# Side-chain swaps in a nanobody against reactive intermediate/imine deaminase

The target was reactive intermediate/imine deaminase.

Target sequence: MSRQVIHTENAPAAIGTYSQAILVDNTLYLSGQIGLDPYSMELVEGIEAQIRRVFDNLKAVCEAAGGSLADIAKLNIFLTDLSNFQLVNQIMGEYFAQPYPARAALGVASLPKGALVEMDGIVIINQ

Starting nanobody sequence: QVQLQESGGGLVQAGGSLRLSCAASGYTVSDYKHGWYRQAPGKEREFVAAIKRSGSTKYADSVKGRFTISRDNAKNTVYLQMNSLKPEDTAVYYCAAYDYRGGGGEYWGQGTQVTVSS

The predicted pose of the binder on its target:
Amino acid sequence: MSRQVIHTENAPAAIGTYSQAILVDNTLYLSGQIGLDPYSMELVEGIEAQIRRVFDNLKAVCEAAGGSLADIAKLNIFLTDLSNFQLVNQIMGEYFAQPYPARAALGVASLPKGALVEMDGIVIINQ
Amino acid sequence: QVQLQESGGGLVQAGGSLRLSCAASGYTVSDYKHGWYRQAPGKEREFVAAIKRSGSTKYADSVKGRFTISRDNAKNTVYLQMNSLKPEDTAVYYCAAYDYRGGGGEYWGQGTQVTVSS
């Protein structure tokens, strides 16, 4: 059983007691991503931009592990306002093709740095 | 111990130039992403420029074409060359470093004052 810390500068730095992702054999465990710009480390403004930034960040971490967004088996979506879930569905169509990942969506009271959306997931890498 | 020390600030006339330095100790500058941020009185701190470990850079729209971020690995120092300065550039400038080696850390200097007179 192998265990690797995955990191990339194409996603926001992991500031704190966590890694961007951990790869155990072929299973990649993604830390939650919010809409931070990897250069500025600032939240992008607005729910649509944050959703897109989250997917771009998850994509970068998947790619660092040798996979892609298409390898996500389970995606967890956390929103401070669940009315935005329909917008997540619309934007997912730009980032994912069938078959879509298994998914959960939850409303939460708040997210780090005042983010409007956060996502994490589990990825199966077939390198 | 990771430490960052800014220098090179001061008073300059509009249209002038300054070069800020961020001397790093306790780590190798090429192992971290760095950024310059600024805060004017009564305003929130805002992003100015960043350089990744790869050397890729990004600039705030307000400074693009006038400011250049760079680093000198031999001197373990990050720079911000500021040309064509405007009164709106008046602020305290901060250097920040972000550790990508695992677990990550965020480190800031104490800041250096830049004042641009009209």

All structures and binding effects described here, however plausible, were computed rather than measured.

## CDR3 and its neighbors in CDR1 and CDR2

Round 1 put glutamate in place of Asp99 and serine in place of Arg101 in the binder's CDR3 (numbered sequentially along the chain). Asp99 had only grazed target Ala13, and Arg101 had no lasting contact. The pair was predicted to be advantageous and was carried forward. Glu99 brushed target Ala13 and Ile15 while Ser101 stayed free, so the contacts did not explain the gain.

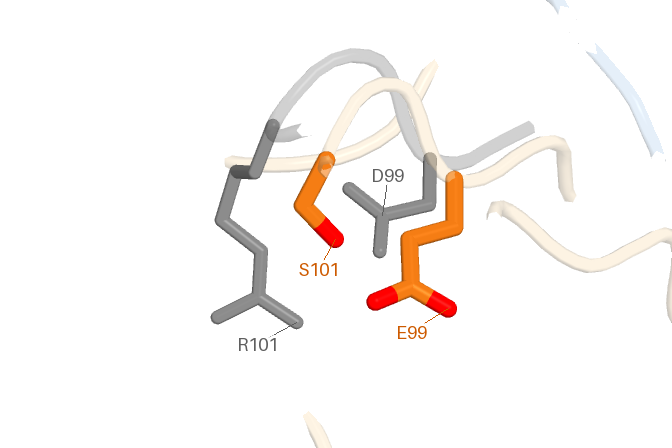
Glutamate in place of Asp99 and serine in place of Arg101, with old side chains gray and new ones orange; target residues, blue in other close-ups, are too distant to appear. Here and below, any dashes link polar atoms that lie close in one sampled model; a bond that most other predictions lack is treated as absent in the text.

Round 2 tried tyrosine in place of both Lys52 in CDR2 and Glu99. Lys52 had lain against target Glu9 and Tyr39 and hydrogen-bonded to Asn10 and the Glu9 backbone, whereas Glu99 had only its light contacts. The modelled interaction became much weaker. No reliable binding arrangement emerged, perhaps because the lysine's bonds were lost, although this round did not separate the two swaps.

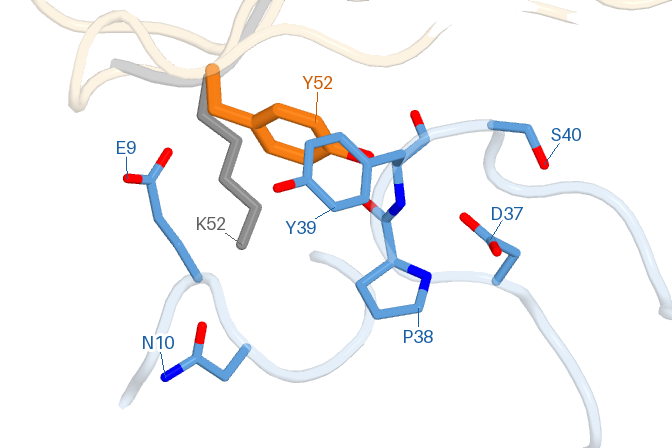
Tyrosine in place of Lys52, overlaid on the earlier design's pose near target Glu9, Asn10 and Tyr39.

Round 3 introduced histidine in place of Gly103 and alanine in place of Gly105 in CDR3. The first glycine had skimmed target Gly16 and Tyr18, and the second Ile15. The swaps were expected to reduce affinity. Contact remained faint, with His103 near target Ala14 and Gly16, and Ala105 near Ala14 and Ile15. The loop may have given up flexibility for little return.

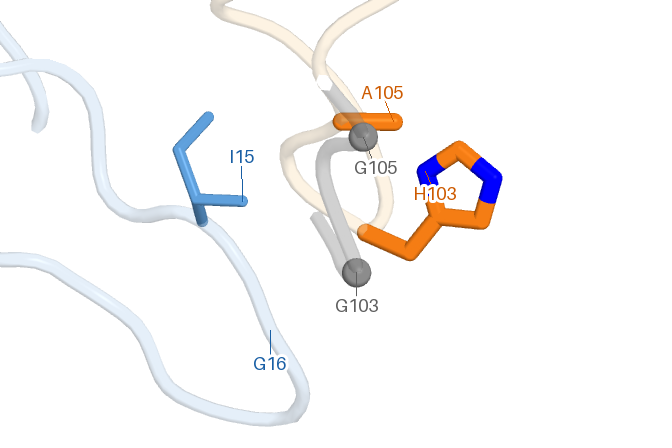
Histidine in place of Gly103 and alanine in place of Gly105, beside target Ile15 and Gly16.

Round 4 tested phenylalanine in place of Tyr98, a CDR3 residue resting on target Ile15 and Met41. This swap was predicted to be damaging. Phe98 met the same two hydrophobic side chains, which suggested that the hydroxyl contributed something the contacts did not reveal.

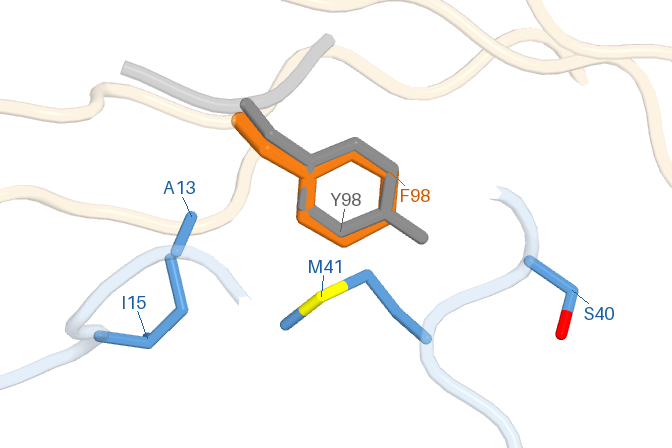
Phenylalanine in place of Tyr98, with target Ala13, Ile15, Ser40 and Met41.

Round 5 combined phenylalanine in place of Lys33 in CDR1 with leucine in place of Tyr100 in CDR3. Lys33 had hydrogen-bonded to the backbone of target Tyr39, and Tyr100 had covered target Thr8, Glu9 and Ala13. The interaction weakened in the model. Phe33 leaned on target Met41 without the hydrogen bond, Leu100 no longer reached target Thr8, and binder Lys52 lost its bond to target Asn10. Either swap could have been responsible.

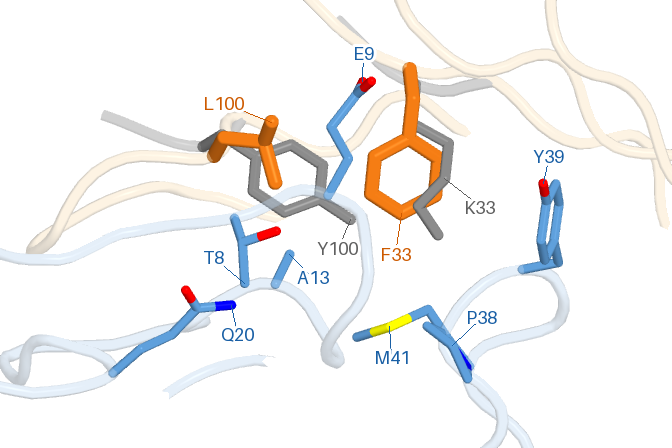
Leucine in place of Tyr100 and phenylalanine in place of Lys33, among target Thr8, Glu9, Ala13, Tyr39 and Met41.

## CDR2 and the glycine stretch of CDR3

Round 6 placed two swaps in CDR2, isoleucine in place of Ser56 and arginine in place of Lys58. Both old residues had pressed against target Tyr39, and Lys58 had also formed a salt bridge with target Asp37. The combination was expected to reduce affinity sharply. The nanobody could not be positioned with confidence. Since arginine preserved the positive charge, added bulk or altered shape at either site was a plausible cause.

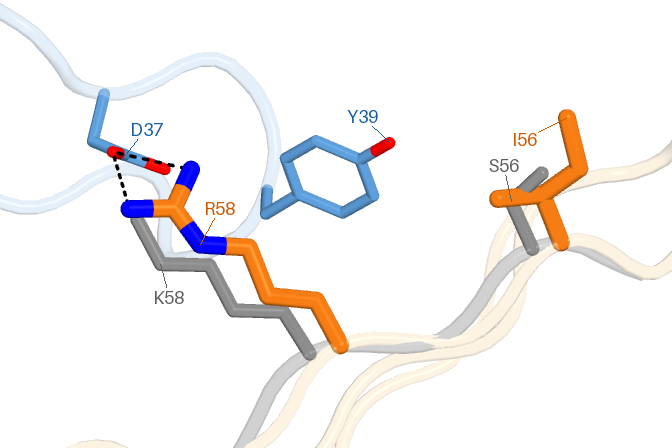
Arginine in place of Lys58 and isoleucine in place of Ser56, near target Asp37 and Tyr39.

In round 7 the only swap was phenylalanine in place of Lys52, the residue that engaged target Glu9, Asn10 and Tyr39. It was predicted to be severely damaging. As with tyrosine at this position, no dependable pose was found. The site appeared to suit a slender, flexible chain ending in a hydrogen-bond donor far better than a rigid ring.

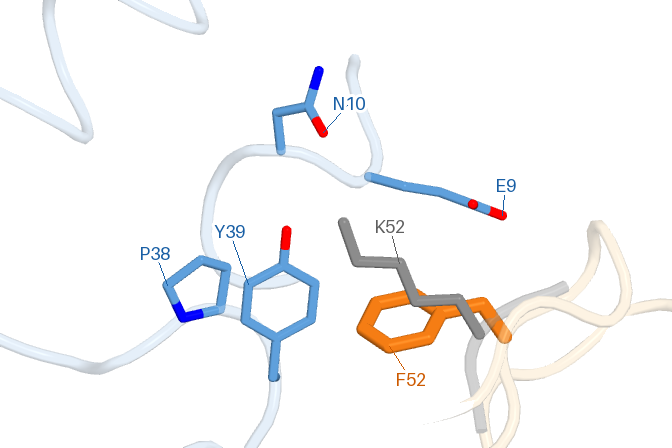
Phenylalanine in place of Lys52, with target Glu9, Asn10, Pro38 and Tyr39.

Round 8 brought proline in place of Arg53 in CDR2 and asparagine in place of Gly102 in CDR3. Arg53 had held target Glu9 through packing, a backbone hydrogen bond and a salt bridge, while Gly102 had no consistent partner. The modelled interaction grew stronger, and this variant became the best design so far. Pro53 kept only the packing against Glu9, but Asn102 settled against target Val5 and hydrogen-bonded to target Ser19. Binder Lys33 also gained contact with target Pro38. The new CDR3 foothold, a stiffening of CDR2 by proline, or both may have outweighed the lost polar bonds.

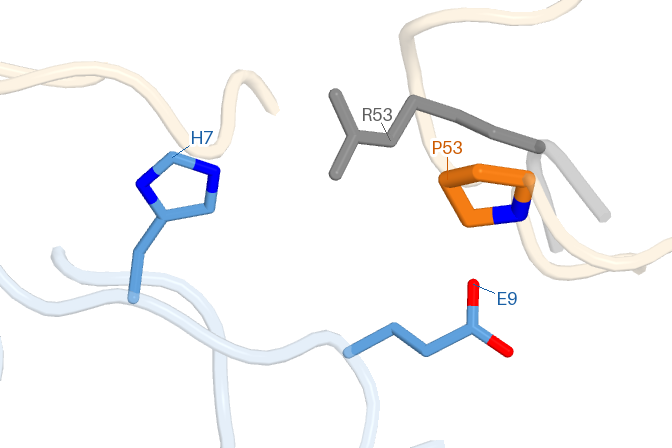
Proline in place of Arg53, next to target His7 and Glu9.

Round 9 used glutamine in place of Asn102 and leucine in place of Gly104. Asn102 had contacted target Val5 and Ser19, and Gly104 had shared a backbone hydrogen bond with target Gly16. Together the swaps were expected to reduce affinity. Gln102 found no stable partner, and Leu104 lay against target Gly16 and Thr17 without the backbone bond. Binder Tyr98 and Tyr100 gained contact with target Ala13 and His7, respectively, but binder Lys33 left target Pro38 and Lys52 lost its bond to the target's Glu9 backbone. Extra packing apparently did not make up for well-placed hydrogen bonds.

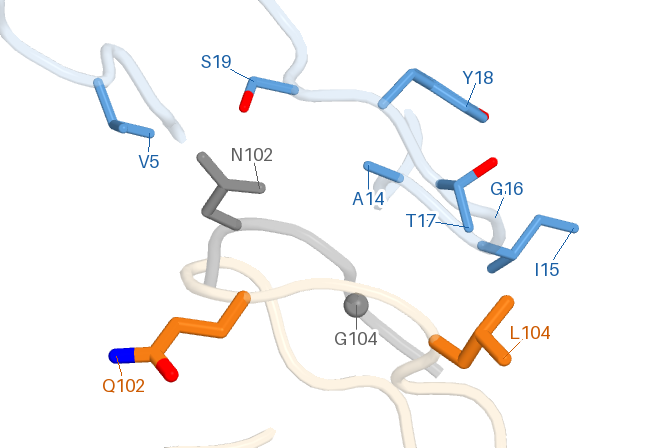
Leucine in place of Gly104 and glutamine in place of Asn102, with target Val5, Gly16, Thr17 and Ser19.

Round 10 paired proline in place of Ser54 in CDR2 with tyrosine in place of Gly103. Ser54 had hydrogen-bonded to target Glu9 through both backbone and side chain, and Gly103 had made a main-chain bond with target Tyr18. A much weaker interaction was predicted. These bonds all disappeared, leaving Pro54 resting on target Glu9 and Tyr103 on target Thr17. Proline lacks both an amide hydrogen and a hydroxyl, and a large ring at 103 may have displaced the loop, so either swap could have contributed.

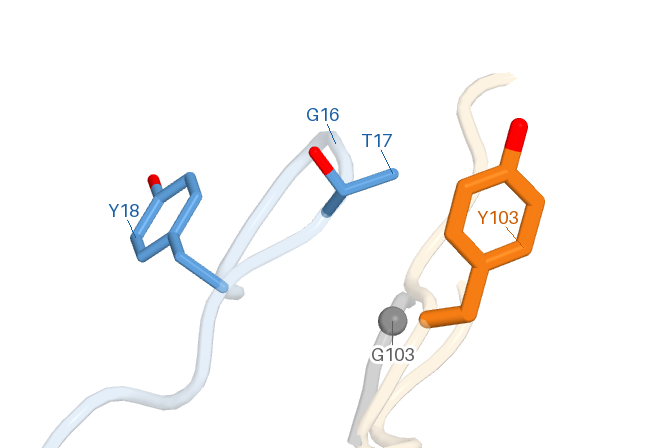
Tyrosine in place of Gly103, alongside target Gly16, Thr17 and Tyr18.

## Around target Asp37 and Tyr39

Round 11 examined proline in place of Thr57 and leucine in place of Lys58 in CDR2. Thr57 had made only glancing contact with target Tyr39, whereas Lys58 had lain along that ring and paired with target Asp37. The swaps were predicted to be highly damaging. Both new residues kept their predecessors' contact with Tyr39, and binder Ser56 gained a hydrogen bond to it, but the salt bridge was gone. That loss was a likely cause, though proline may also have strained the backbone.

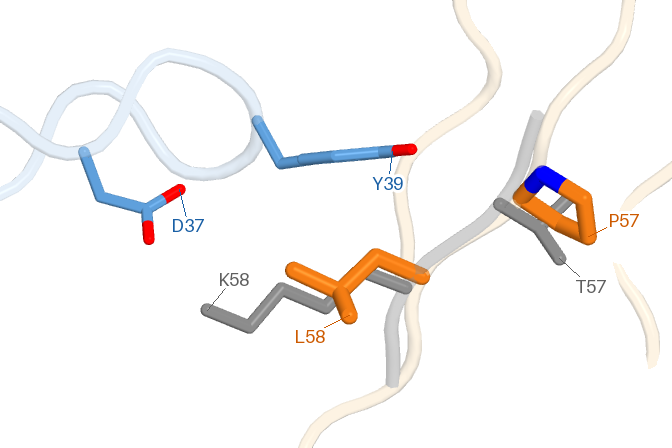
Leucine in place of Lys58 and proline in place of Thr57, near target Asp37 and Tyr39.

Round 12 put alanine in place of Ser56, which sat against target Tyr39, and serine in place of Thr57, which grazed it. The pair was predicted to be tolerated, with essentially no change, and was not adopted. Ala56 and Ser57 reproduced the earlier contacts, suggesting that these positions could accept other small residues.

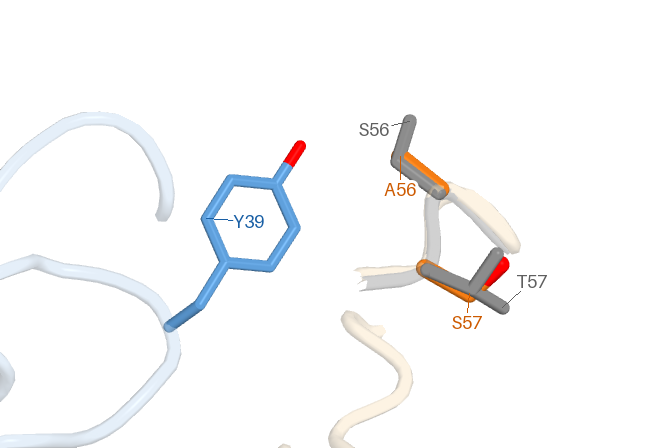
Alanine in place of Ser56 and serine in place of Thr57, beside target Tyr39.

Round 13 tried lysine in place of Ser56 and alanine in place of Gly104, residues that had contacted target Tyr39 and the Gly16 backbone, respectively. This variant was expected to reduce affinity greatly. Lys56 scarcely reached Tyr39, while Ala104 retained the backbone hydrogen bond. A long, charged side chain may have fitted poorly at 56, but a cost from replacing the glycine could not be excluded.

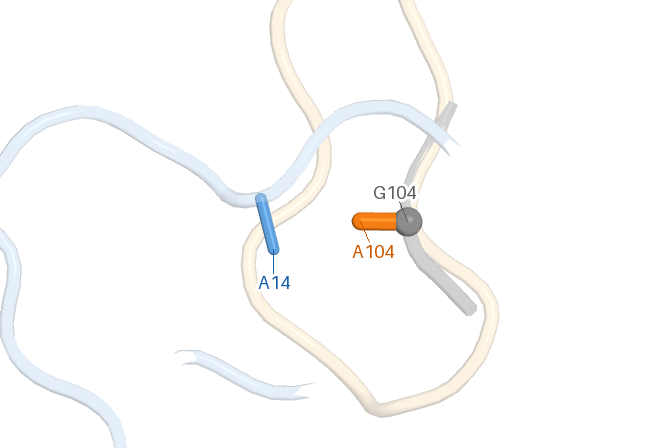
Alanine in place of Gly104, next to target Ala14.

Round 14 made a single swap in CDR1, leucine in place of Lys33. In the best design so far, this lysine had hydrogen-bonded to the backbone of target Pro38 and touched Pro38, Tyr39 and Met41. The swap was expected to enhance affinity and was kept. Leu33 nestled against target Tyr39 and Met41, and binder Ser56 gained a hydrogen bond to Tyr39. The aromatic ring and methionine offered a largely nonpolar surface, which leucine could probably cover without the cost of partly burying a charge.

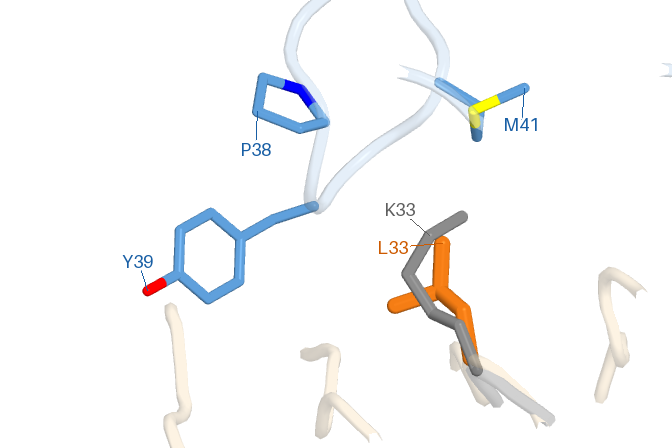
Leucine in place of Lys33, with target Pro38, Tyr39 and Met41.

## Contacts across the three loops

Round 15 combined valine in place of Lys58 with isoleucine in place of Ser101. Lys58 had engaged target Asp37 and Tyr39, and Ser101 had lightly touched target Ala14. The modelled interaction weakened substantially. Val58 still met Tyr39 but could not form the salt bridge. Ile101 reached target His7, while binder Tyr100, Asn102 and Gly103 lost their respective links to target Thr8, Val5 and Tyr18. Both the missing charge and a shifted CDR3 were plausible causes.

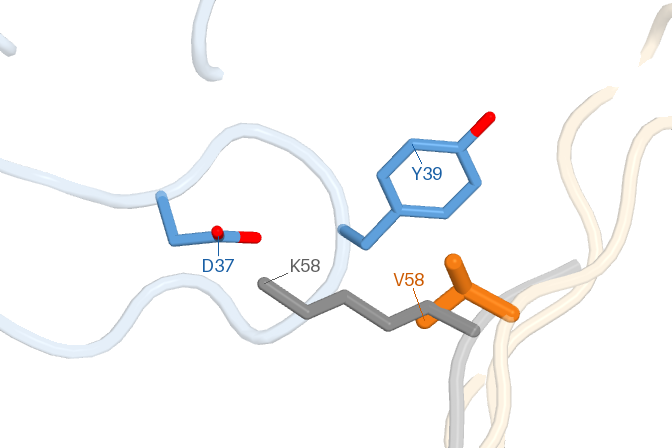
Valine in place of Lys58, near target Asp37 and Tyr39.

Round 16 introduced proline in place of Lys52 and histidine in place of Tyr98. Lys52 had lain against target Glu9 and Tyr39 and bonded to the Glu9 backbone, and Tyr98 had covered target Ile15 and Met41. The pair was predicted to be very damaging. Both new residues kept the packing partners, but Pro52 made no hydrogen bond. Binder Ser56, Lys58 and Gly104 also lost their polar bonds to target Tyr39, Asp37 and Ala14, respectively, although framework Phe47 gained a backbone bond to target Glu42. Such scattered changes suggested that the nanobody sat differently on the target.

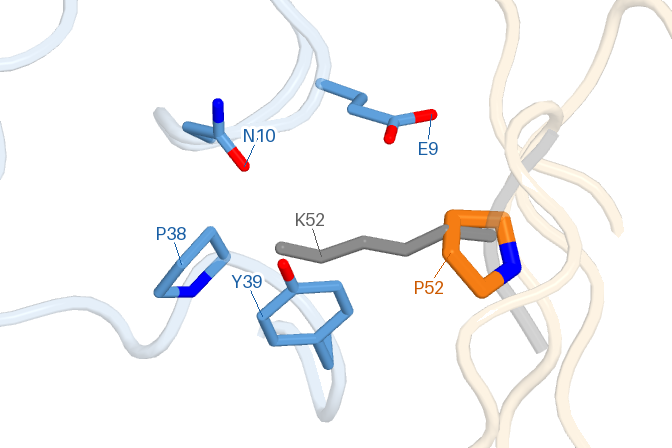
Proline in place of Lys52, with target Glu9, Asn10, Pro38 and Tyr39.

Round 17 tested phenylalanine in place of Leu33, which had rested on target Tyr39 and Met41. The swap was expected to reduce affinity by a wide margin. The model gave no trustworthy placement for the binder. Hydrophobicity alone was evidently insufficient, and the ring was probably too large for this site, a reading consistent with round 5.

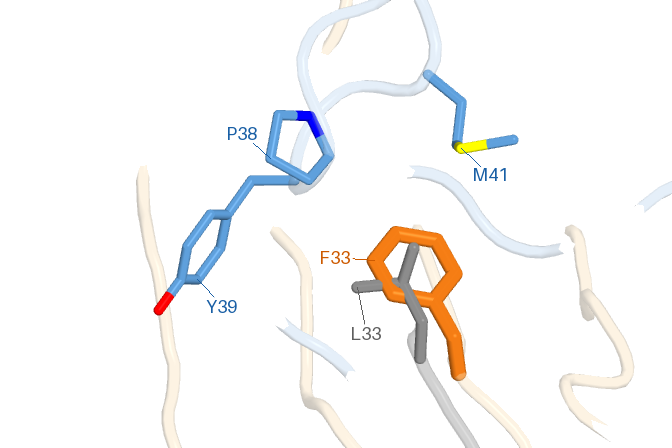
Phenylalanine in place of Leu33, beside target Pro38, Tyr39 and Met41.

Round 18 used isoleucine in place of Leu33 and phenylalanine in place of Tyr100. Leu33 had contacted target Tyr39 and Met41, and Tyr100 had spanned target Thr8, Glu9 and Ala13. The modelled interaction got weaker. Ile33 lost Met41 and only skimmed target Ala13, Pro38 and Tyr39, while Phe100 kept the tyrosine's partners and added target His7. Branching close to the backbone may have spoiled the fit at 33, though the missing hydroxyl at 100 could also have mattered.

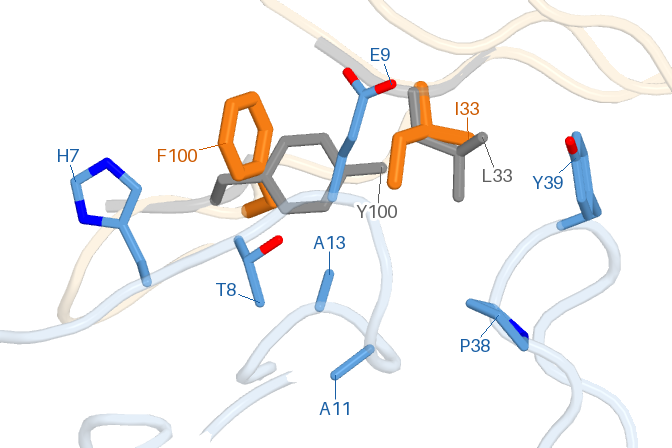
Phenylalanine in place of Tyr100 and isoleucine in place of Leu33, among target His7, Thr8, Glu9, Ala13, Pro38 and Tyr39.

## The interface as a whole

The best design overall came from round 14: QVQLQESGGGLVQAGGSLRLSCAASGYTVSDYLHGWYRQAPGKEREFVAAIKPSGSTKYADSVKGRFTISRDNAKNTVYLQMNSLKPEDTAVYYCAAYEYSNGGGEYWGQGTQVTVSS

It carried Glu99 and Ser101 from round 1, Pro53 and Asn102 from round 8, and Leu33 from round 14. Its interface was modelled with confidence, and its predicted interaction was far stronger than that of the starting nanobody.

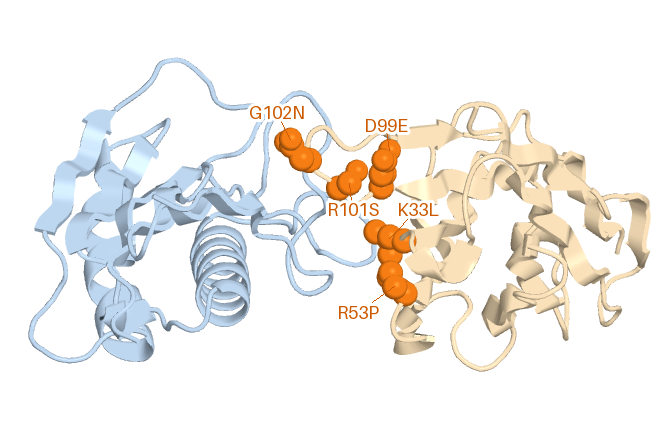
The whole final complex, with the target pale blue, the binder pale orange and side chains that differ from the start as orange spheres.

The predictions favored a binder that gripped two stretches of the target. Along target Asp37 to Met41, they favored leucine at binder position 33 against Tyr39 and Met41, a small residue at 56 beside Tyr39, and lysine at 58 to pair with Asp37. Binder Ala50 added contact with target Tyr39, and framework Tyr37 and Phe47 met target Ser40, though none of these three was varied.

Along target Val5 to Ser19, the preferred binder surrounded Glu9 with its own Lys52, Pro53 and hydrogen-bonding Ser54. It used tyrosine at 98 to bridge target Ile15 and Met41, and tyrosine at 100 to cover target Thr8, Glu9 and Ala13. Asparagine at 102 reached target Val5 and Ser19, and glycines at 103 and 104 paired backbone to backbone with the target loop.

Single swaps argued against phenylalanine at binder positions 33, 52 and 98. With less certainty, because the swaps came in pairs, the predictions also disfavored replacing Lys58, Ser54 or Tyr100, enlarging residue 56 or 102, and adding side chains to the glycines at 103 to 105.